Researcher: Which surface of the target, a DUF3291 domain-containing protein from the Bacteroidota/Chlorobiota group, does this 84-residue minibinder cover?

Target: MLLYHYTHITTALDKINEDAILKVQKESQDNTLKPALWFSANKKFETSALKGFINQETGKFNQFKTFEDQLTTIGWVRYVAETNTIPFLSWKDYTHVSGIELSDIKKMEKIHKDLGSDTSEWHCSFEDIHFDKLLRAEVYTNNWVDLNEKNLIDAIKKAKWLNE

Starting binder: MFEVYSYDTGEWYEATPDDDDDDDDDDNDVYYAEAEDSDGDDVYYVVIVYDDGDYMAYVADDDSYFGWLFVDFSFYFLKVRRVN

The predicted pose of the binder on its target:
Amino acid sequence: MLLYHYTHITTALDKINEDAILKVQKESQDNTLKPALWFSANKKFETSALKGFINQETGKFNQFKTFEDQLTTIGWVRYVAETNTIPFLSWKDYTHVSGIELSDIKKMEKIHKDLGSDTSEWHCSFEDIHFDKLLRAEVYTNNWVDLNEKNLIDAIKKAKWLNE
Amino acid sequence: MFEVYSYDTGEWYEATPDDDDDDDDDDNDVYYAEAEDSDGDDVYYVVIVYDDGDYMAYVADDDSYFGWLFVDFSFYFLKVRRVN
């Protein structure tokens, strides 16, 4: 089964320039909860991966509402993994071992369901994933294509904030 | 008012309404907290109050691009509480 870690172009550029590794999110997670790196089984996109953004001068908050809105602003990248090569946990299994209160789990599930997510598609790794363990990386132009220099340049042309 | 718990510092930080009020009202109510991590670097949280009164906190990415902070809605489990 294929799993996808959805992100945007500037995050992918940082990975090219720094480390070829997907890291668990440690700085913003409960020290009593096990830090996790999240993937989705949704091969179209994962709606919980739509970014919000805050204007630092005004404090004004906005969120991308659709795949296309984000595509034409900051772009889409996904890292592809295969479940037989990496020990992923499903959302259901994660919630049993995470230490998160049941009420918080139900609140998270309700909020993201109302936003169009399916938590049964959510999978995580408790370990960092080096790029050599990934099946591939992809960028969205008119479809999902291999993340190489040519395709990245084409995707950046569509992403308004990356052009000015 | 809300407070957001930083797992890195072990402290609660006050989240206050953004200065732009909720006149843009196809959107949820938003509260913004400025904090520091254990290294003394700025960390930003946002609390979103949804239409049914449920609320969640998210961390804003420190990726300042064209004067914007990005909020990653992916799968963070931040403790948040209503105060006052």
């Amino acid at each position: 089964m294929l799993l996808y870690h959805y992100t945007h172009i500037t995050t992918a550029l940082d990975k090219i320039n720094e480390d070829a590794i997907l890291k668990v999110q440690k700085e913003s997670q409960d020290n009593t909860l096990k830090p996790a790196l999240w993937f989705s089984a949704n091969k179209k996109f994962e709606t919980s991966a739509l970014k919000g953004f805050i204007n630092q001068e005004t404090g004004k908050f906005n969120q991308f509402k659709t795949f296309e809105d984000q595509l034409t602003t900051i772009g889409w990248v996904r890292y592809v993994a295969e479940t037989n090569t990496i020990p992923f946990l499903s959302w259901k299994d994660y919630t049993h071992v995470s230490g998160i209160e049941l009420s918080d789990i139900k609140k998270m599930e309700k909020i993201h369901k109302d936003l169009g997510s399916d938590t049964s598609e959510w999978h995580c790794s408790f370990e960092d994933i080096h790029f050599d363990k990934l099946l591939r990386a992809e960028v969205y132009t008119n479809n999902w294509v291999d993340l190489n220099e040519k395709n990245l340049i084409d995707a950046i042309k569509k992403a308004k904030w990356l052009n000015e | 008012m809300f407070e957001v718990y930083s797992y890195d510092t072990g402290e609660w930080y006050e989240a206050t309404p953004d200065d732009d009020d909720d006149d843009d009202d196809d959107d949820n109510d938003v509260y913004y907290a400025e904090a520091e991590d254990s290294d003394g670097d700025d960390v930003y949280y946002v609390v979103i109050v949804y239409d049914d009164g449920d609320y969640m906190a998210y961390v804003a990415d420190d990726d300042s691009y064209f004067g914007w902070l990005f909020v990653d809605f992916s799968f963070y489990f931040l403790k948040v509480r209503r105060v006052n």

Modeller: It covers the edge of a target strand around G52 and I54, pairing with it through binder strand 6, and spreads over neighbouring helices and loops. All structures and outcomes here are computed, so experiments might show something different.

Researcher: What does mutating the binder with D54R+L78Y do?

Modeller: It is predicted to weaken binding. D54, in strand 5, lies against target K107, while loop residue L78 grazes target S28. The variant has no reliable pose, but arginine beside a lysine could be repelled.

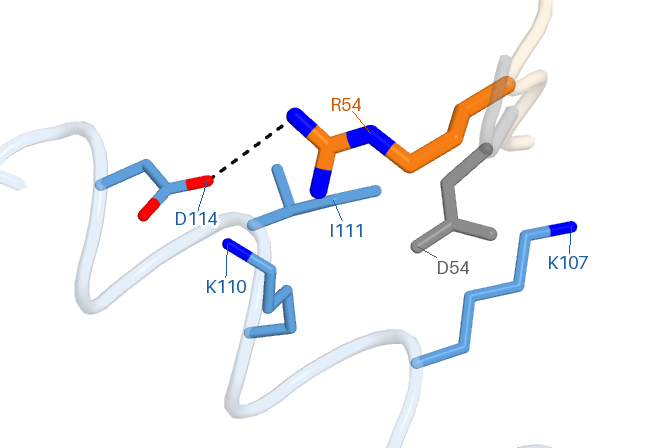
D54R is shown near target K107, K110, I111 and D114, with the old side chain gray, the new one orange and target residues blue. Only one of the repeated predictions is pictured each time, with dashes for its possible hydrogen bonds; the text counts only contacts that most of the models share.

Researcher: And Y32Q+Y58F, in strands 3 and 5?

Modeller: Predicted binding is about the same, so the start stays. Q32 gains a hydrogen bond to the backbone of target G59, while position 58 loses faint contacts with target I111 and H112. Both changes seem peripheral.

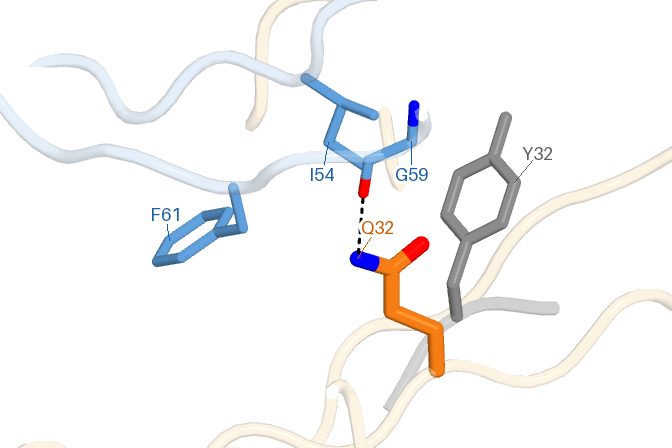
Y32Q is shown with target I54, G59 and F61.

Researcher: What about V46P+V71A, in strands 4 and 6?

Modeller: Predicted binding is weaker. Both valines rest on target I54, and V71 pairs with the backbone of target G52. No dependable pose emerges; proline may disrupt its strand, and alanine offers less hydrophobic surface.

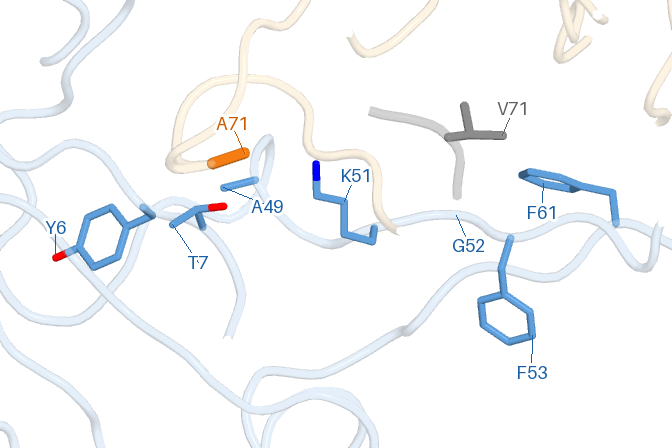
V71A is laid onto the earlier design's pose, near target K51, G52, F53 and F61.

Researcher: How does Y58K+D63E fare?

Modeller: The pair is predicted to weaken binding, and its placement is uncertain. Lysine may bring an unwelcome charge near target I111, while glutamate keeps the negative charge that loop residue D63 holds near target D14.

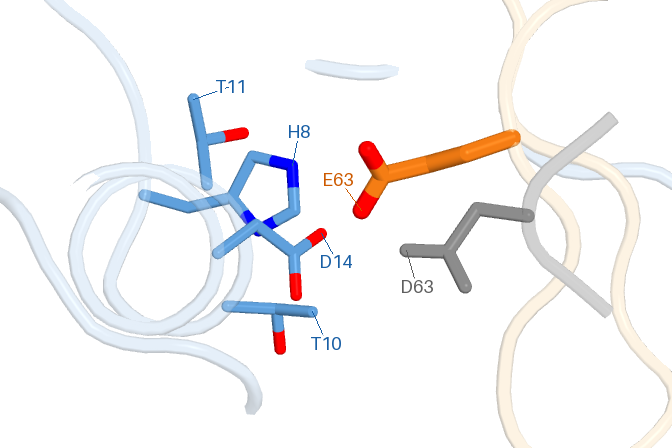
D63E appears with target H8, T10, T11 and D14.

Researcher: And Y32F+F66L?

Modeller: Predicted binding hardly changes, so neither is kept. F32 meets target I54 and binder V46 reaches target F61, but loop position 66 goes from packing against target W161 and E164 to just brushing W161. Gains and losses may cancel.

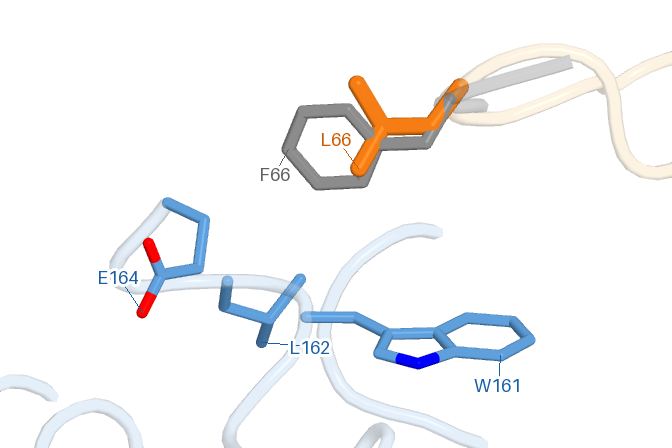
F66L is drawn beside target W161, L162 and E164.

Researcher: What happens with E34R+Y76N?

Modeller: Predicted binding is stronger, making this the best design so far. R34, in strand 3, newly grazes target Q56, and loop position 76 trades target Q25 and S28 for E27. Binder Y32, Y45 and V46 gain contacts with target G59, Q29 and F61, respectively. The benefit may come from that wider adjustment, and neither mutation can be credited alone.

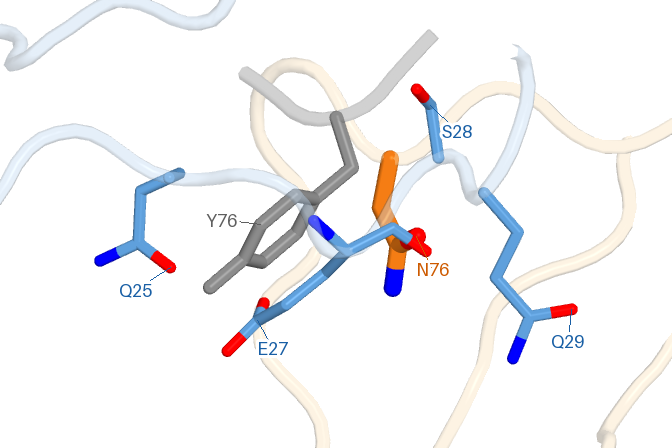
Y76N is shown with target Q25, E27, S28 and Q29.

Researcher: On that design, what do the loop mutations D63G+S74N do?

Modeller: They leave predicted binding about level and are dropped. Position 63 has no lasting contact either way. N74 turns a light touch on target S48 into a hydrogen bond, but binder Y45 and Y65 lose theirs to target Q29 and D14, perhaps offsetting it.

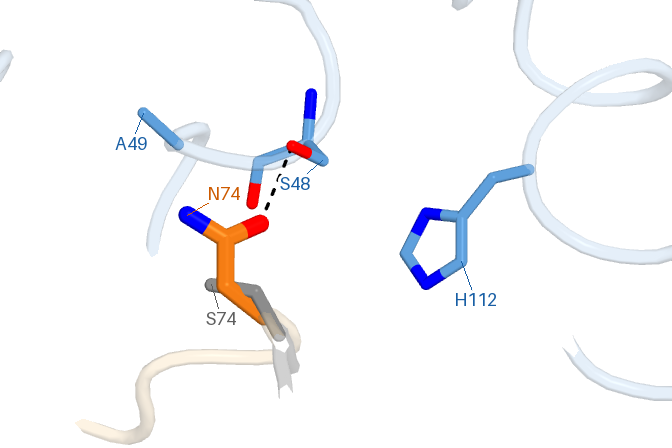
S74N appears beside target S48, A49 and H112.

Researcher: And D54M+Y55R, in strand 5?

Modeller: Predicted binding weakens, with no trustworthy pose. Both original residues contact target K107, Y55 through its backbone. As in the first round, removing an acid and adding a base may suit this lysine-bearing helix poorly.

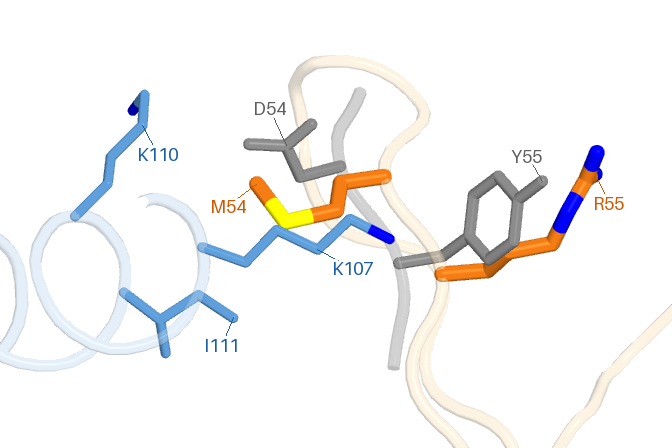
D54M+Y55R is shown with target K107, K110 and I111.

Researcher: What of D61E+G67L, both in a loop?

Modeller: Predicted binding is similar, so neither is retained. E61 escapes the like charge of target E27, while L67 only skims target Q56, apparently burying little of its added bulk. Elsewhere, hydrogen bonds are both gained and lost.

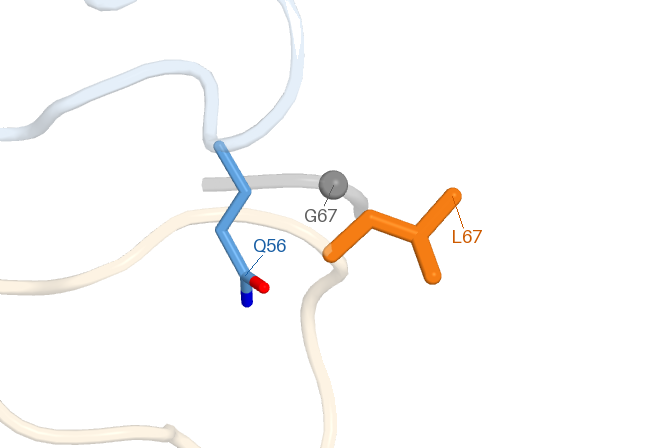
G67L is drawn with target Q56.

Researcher: How about I48N+F66W?

Modeller: This is predicted to weaken binding. I48, in strand 4, sits against target F61, and F66 against target W161. The variant cannot be placed reliably; asparagine may be too polar for its aromatic neighbour, or tryptophan too bulky.

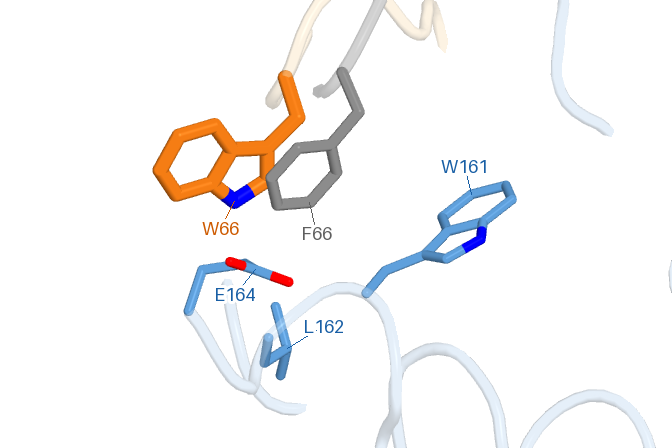
F66W appears with target W161, L162 and E164.

Researcher: And W68Y+S74M?

Modeller: Predicted binding is much stronger, and both join the best design so far. In strand 6, Y68 keeps tryptophan's contacts with target F53, I54, N55 and W161. Where serine only brushes target S48, M74 pairs with its backbone and nestles among target W38, F39, S40, E46 and W122. A long, flexible, nonpolar side chain filling an aromatic pocket is a plausible explanation, though no variant separates the two mutations.

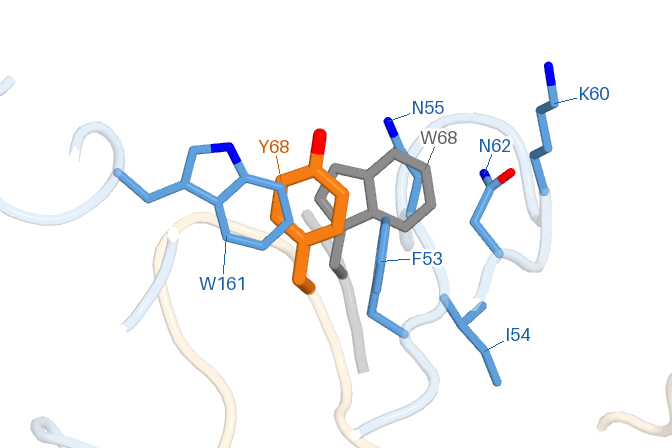
W68Y is shown with target residues including F53, I54, N55 and W161.

Researcher: From there, what do the loop mutations D22F+F77R do?

Modeller: They are predicted to weaken binding. Position 22 makes no stable contact either way. F77 lies among target L33, I100, D104 and M108 and bonds to the backbone of target S28. R77 instead forms salt bridges with target D30 and D104, which may not repay the lost hydrophobic packing.

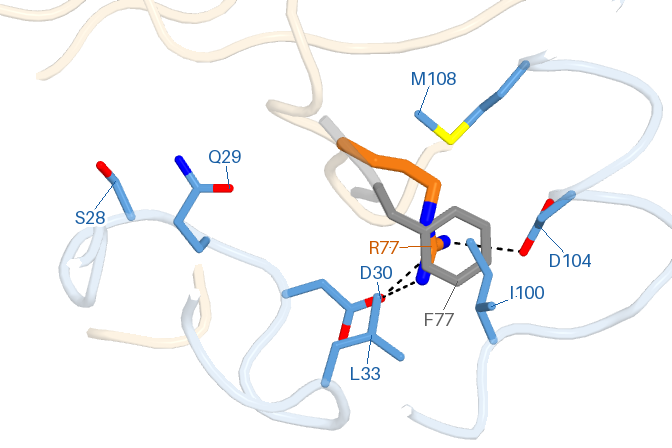
F77R is drawn with target residues including D30, L33, I100, D104 and M108.

Researcher: And D22F+D23P?

Modeller: Predicted binding is weaker. Neither aspartate holds the target steadily, nor does P23, and F22 merely grazes target K60. The contacts don't explain this result.

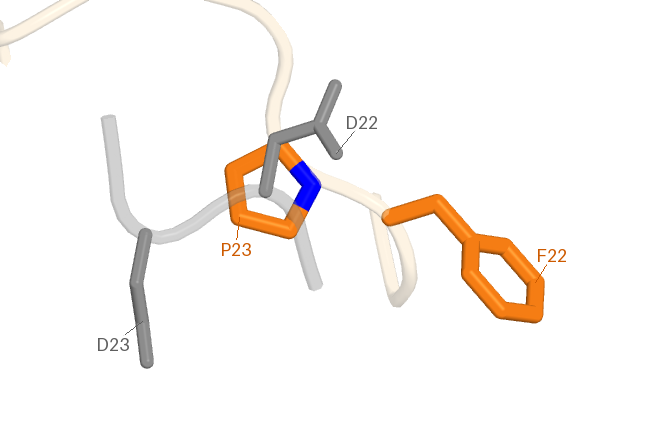
D22F+D23P is shown with no target residue close enough to draw.

Researcher: What about F66G+F77R?

Modeller: This pair is also predicted to weaken binding. Glycine gives up the packing against target W161 and L162, and R77 again swaps nonpolar contacts for salt bridges. Binder M74 also loses target F39 and S40. Either mutation could be responsible.

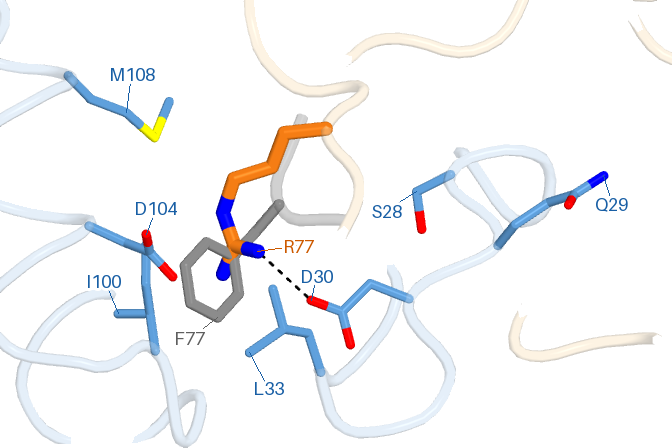
F77R appears near target D30, L33, I100, D104 and M108.

Researcher: How does Y32V+L69K turn out?

Modeller: It is predicted to strengthen binding and becomes the best design so far. V32 lightly touches target G59 and F61, replacing tyrosine's packing against target I54 and G59. In strand 6, K69 preserves leucine's backbone bond to target I54 and contact with target Q56. Binder D18 gains a hydrogen bond to the backbone of target F61, which may help, but the mutated residues' own contacts offer no clear reason.

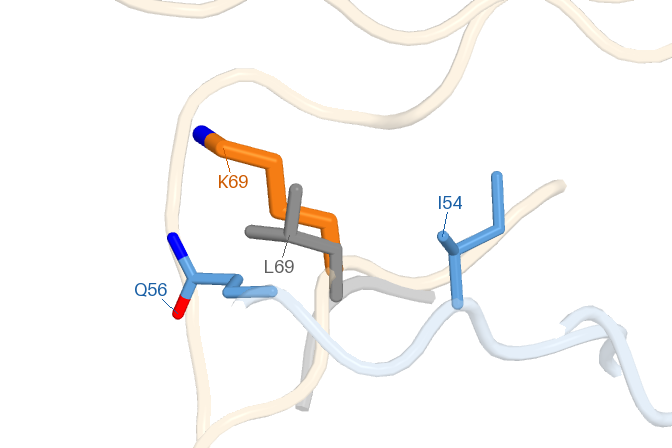
L69K is shown with target I54 and Q56.

Researcher: With those in place, what does S64Q+F66L do?

Modeller: Predicted binding stays about the same, and the pair is set aside. Loop residue Q64 keeps serine's hydrogen bond to target Q56. L66 still lies against target W161, exchanging target L162 for E164. Both seem to do much the same job as before.

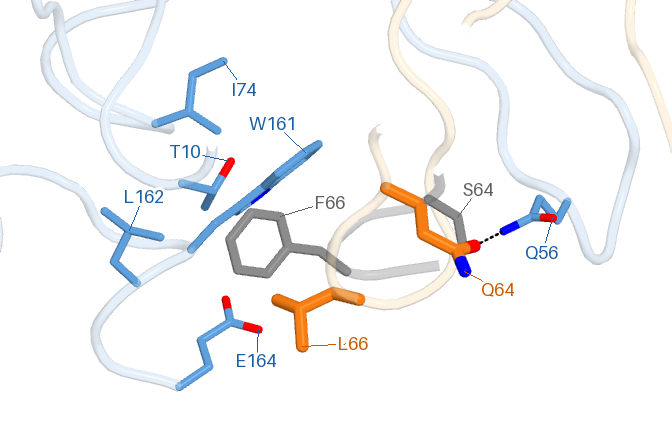
S64Q+F66L is drawn near target Q56, W161, L162 and E164.

Researcher: And D18E+V32D?

Modeller: There is little change in predicted binding, so neither is adopted. Loop residue E18 keeps the bond to target F61 and adds packing there and against target K60. D32, like valine, only skims target G59 and F61, which may be why a charge is tolerated.

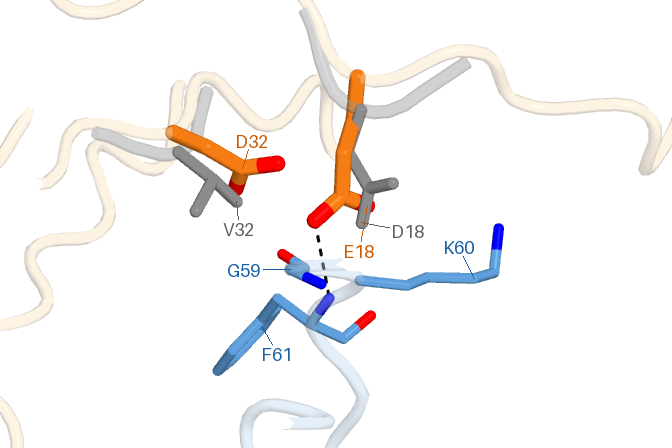
D18E+V32D appears with target G59, K60 and F61.

Researcher: Which design is best overall?

Modeller: The one carrying Y32V+E34R+W68Y+L69K+S74M+Y76N. Its predicted binding is much stronger than the start's, and its interface is modelled with confidence.

Final binder: MFEVYSYDTGEWYEATPDDDDDDDDDDNDVYVARAEDSDGDDVYYVVIVYDDGDYMAYVADDDSYFGYKFVDFMFNFLKVRRVN

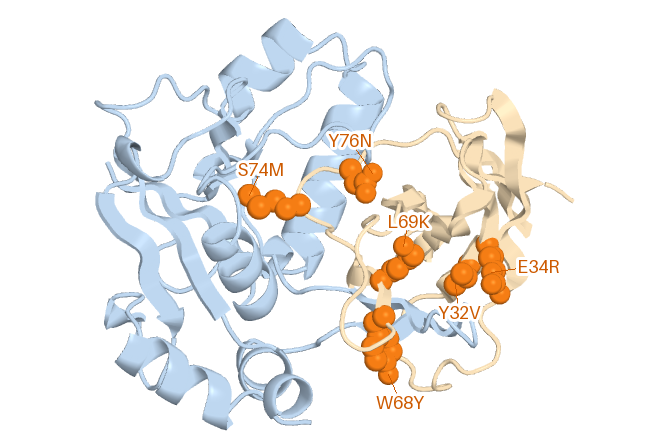
The whole final complex shows the target in pale blue and the binder in pale orange, with side chains that differ from the start as orange spheres.

Researcher: What does this target want from a binder?

Modeller: The predictions favor a paired strand flanked by hydrophobic side chains. Binder G67, K69 and V71 bond to the backbones of target Q56, I54 and G52. Aromatics at binder 68 and 70 cover target F53 and W161, with phenylalanine or leucine at 66 alongside, while binder V46 and F73 meet target F61.

In the following loop, they favor methionine at 74 against target W38 and W122, and phenylalanines at 75 and 77 around target M108. Acids at binder 52, 54 and 72 face target K110, K107 and K51, whereas binder 32 accepts varied chemistry.

Since mutations come in pairs, the warnings are inferences: avoid positive charge near target K107, proline or a polar replacement at binder 46 or 48, a shortened side chain at 71, glycine or tryptophan at 66, and trading the hydrophobic packing at 77 for salt bridges.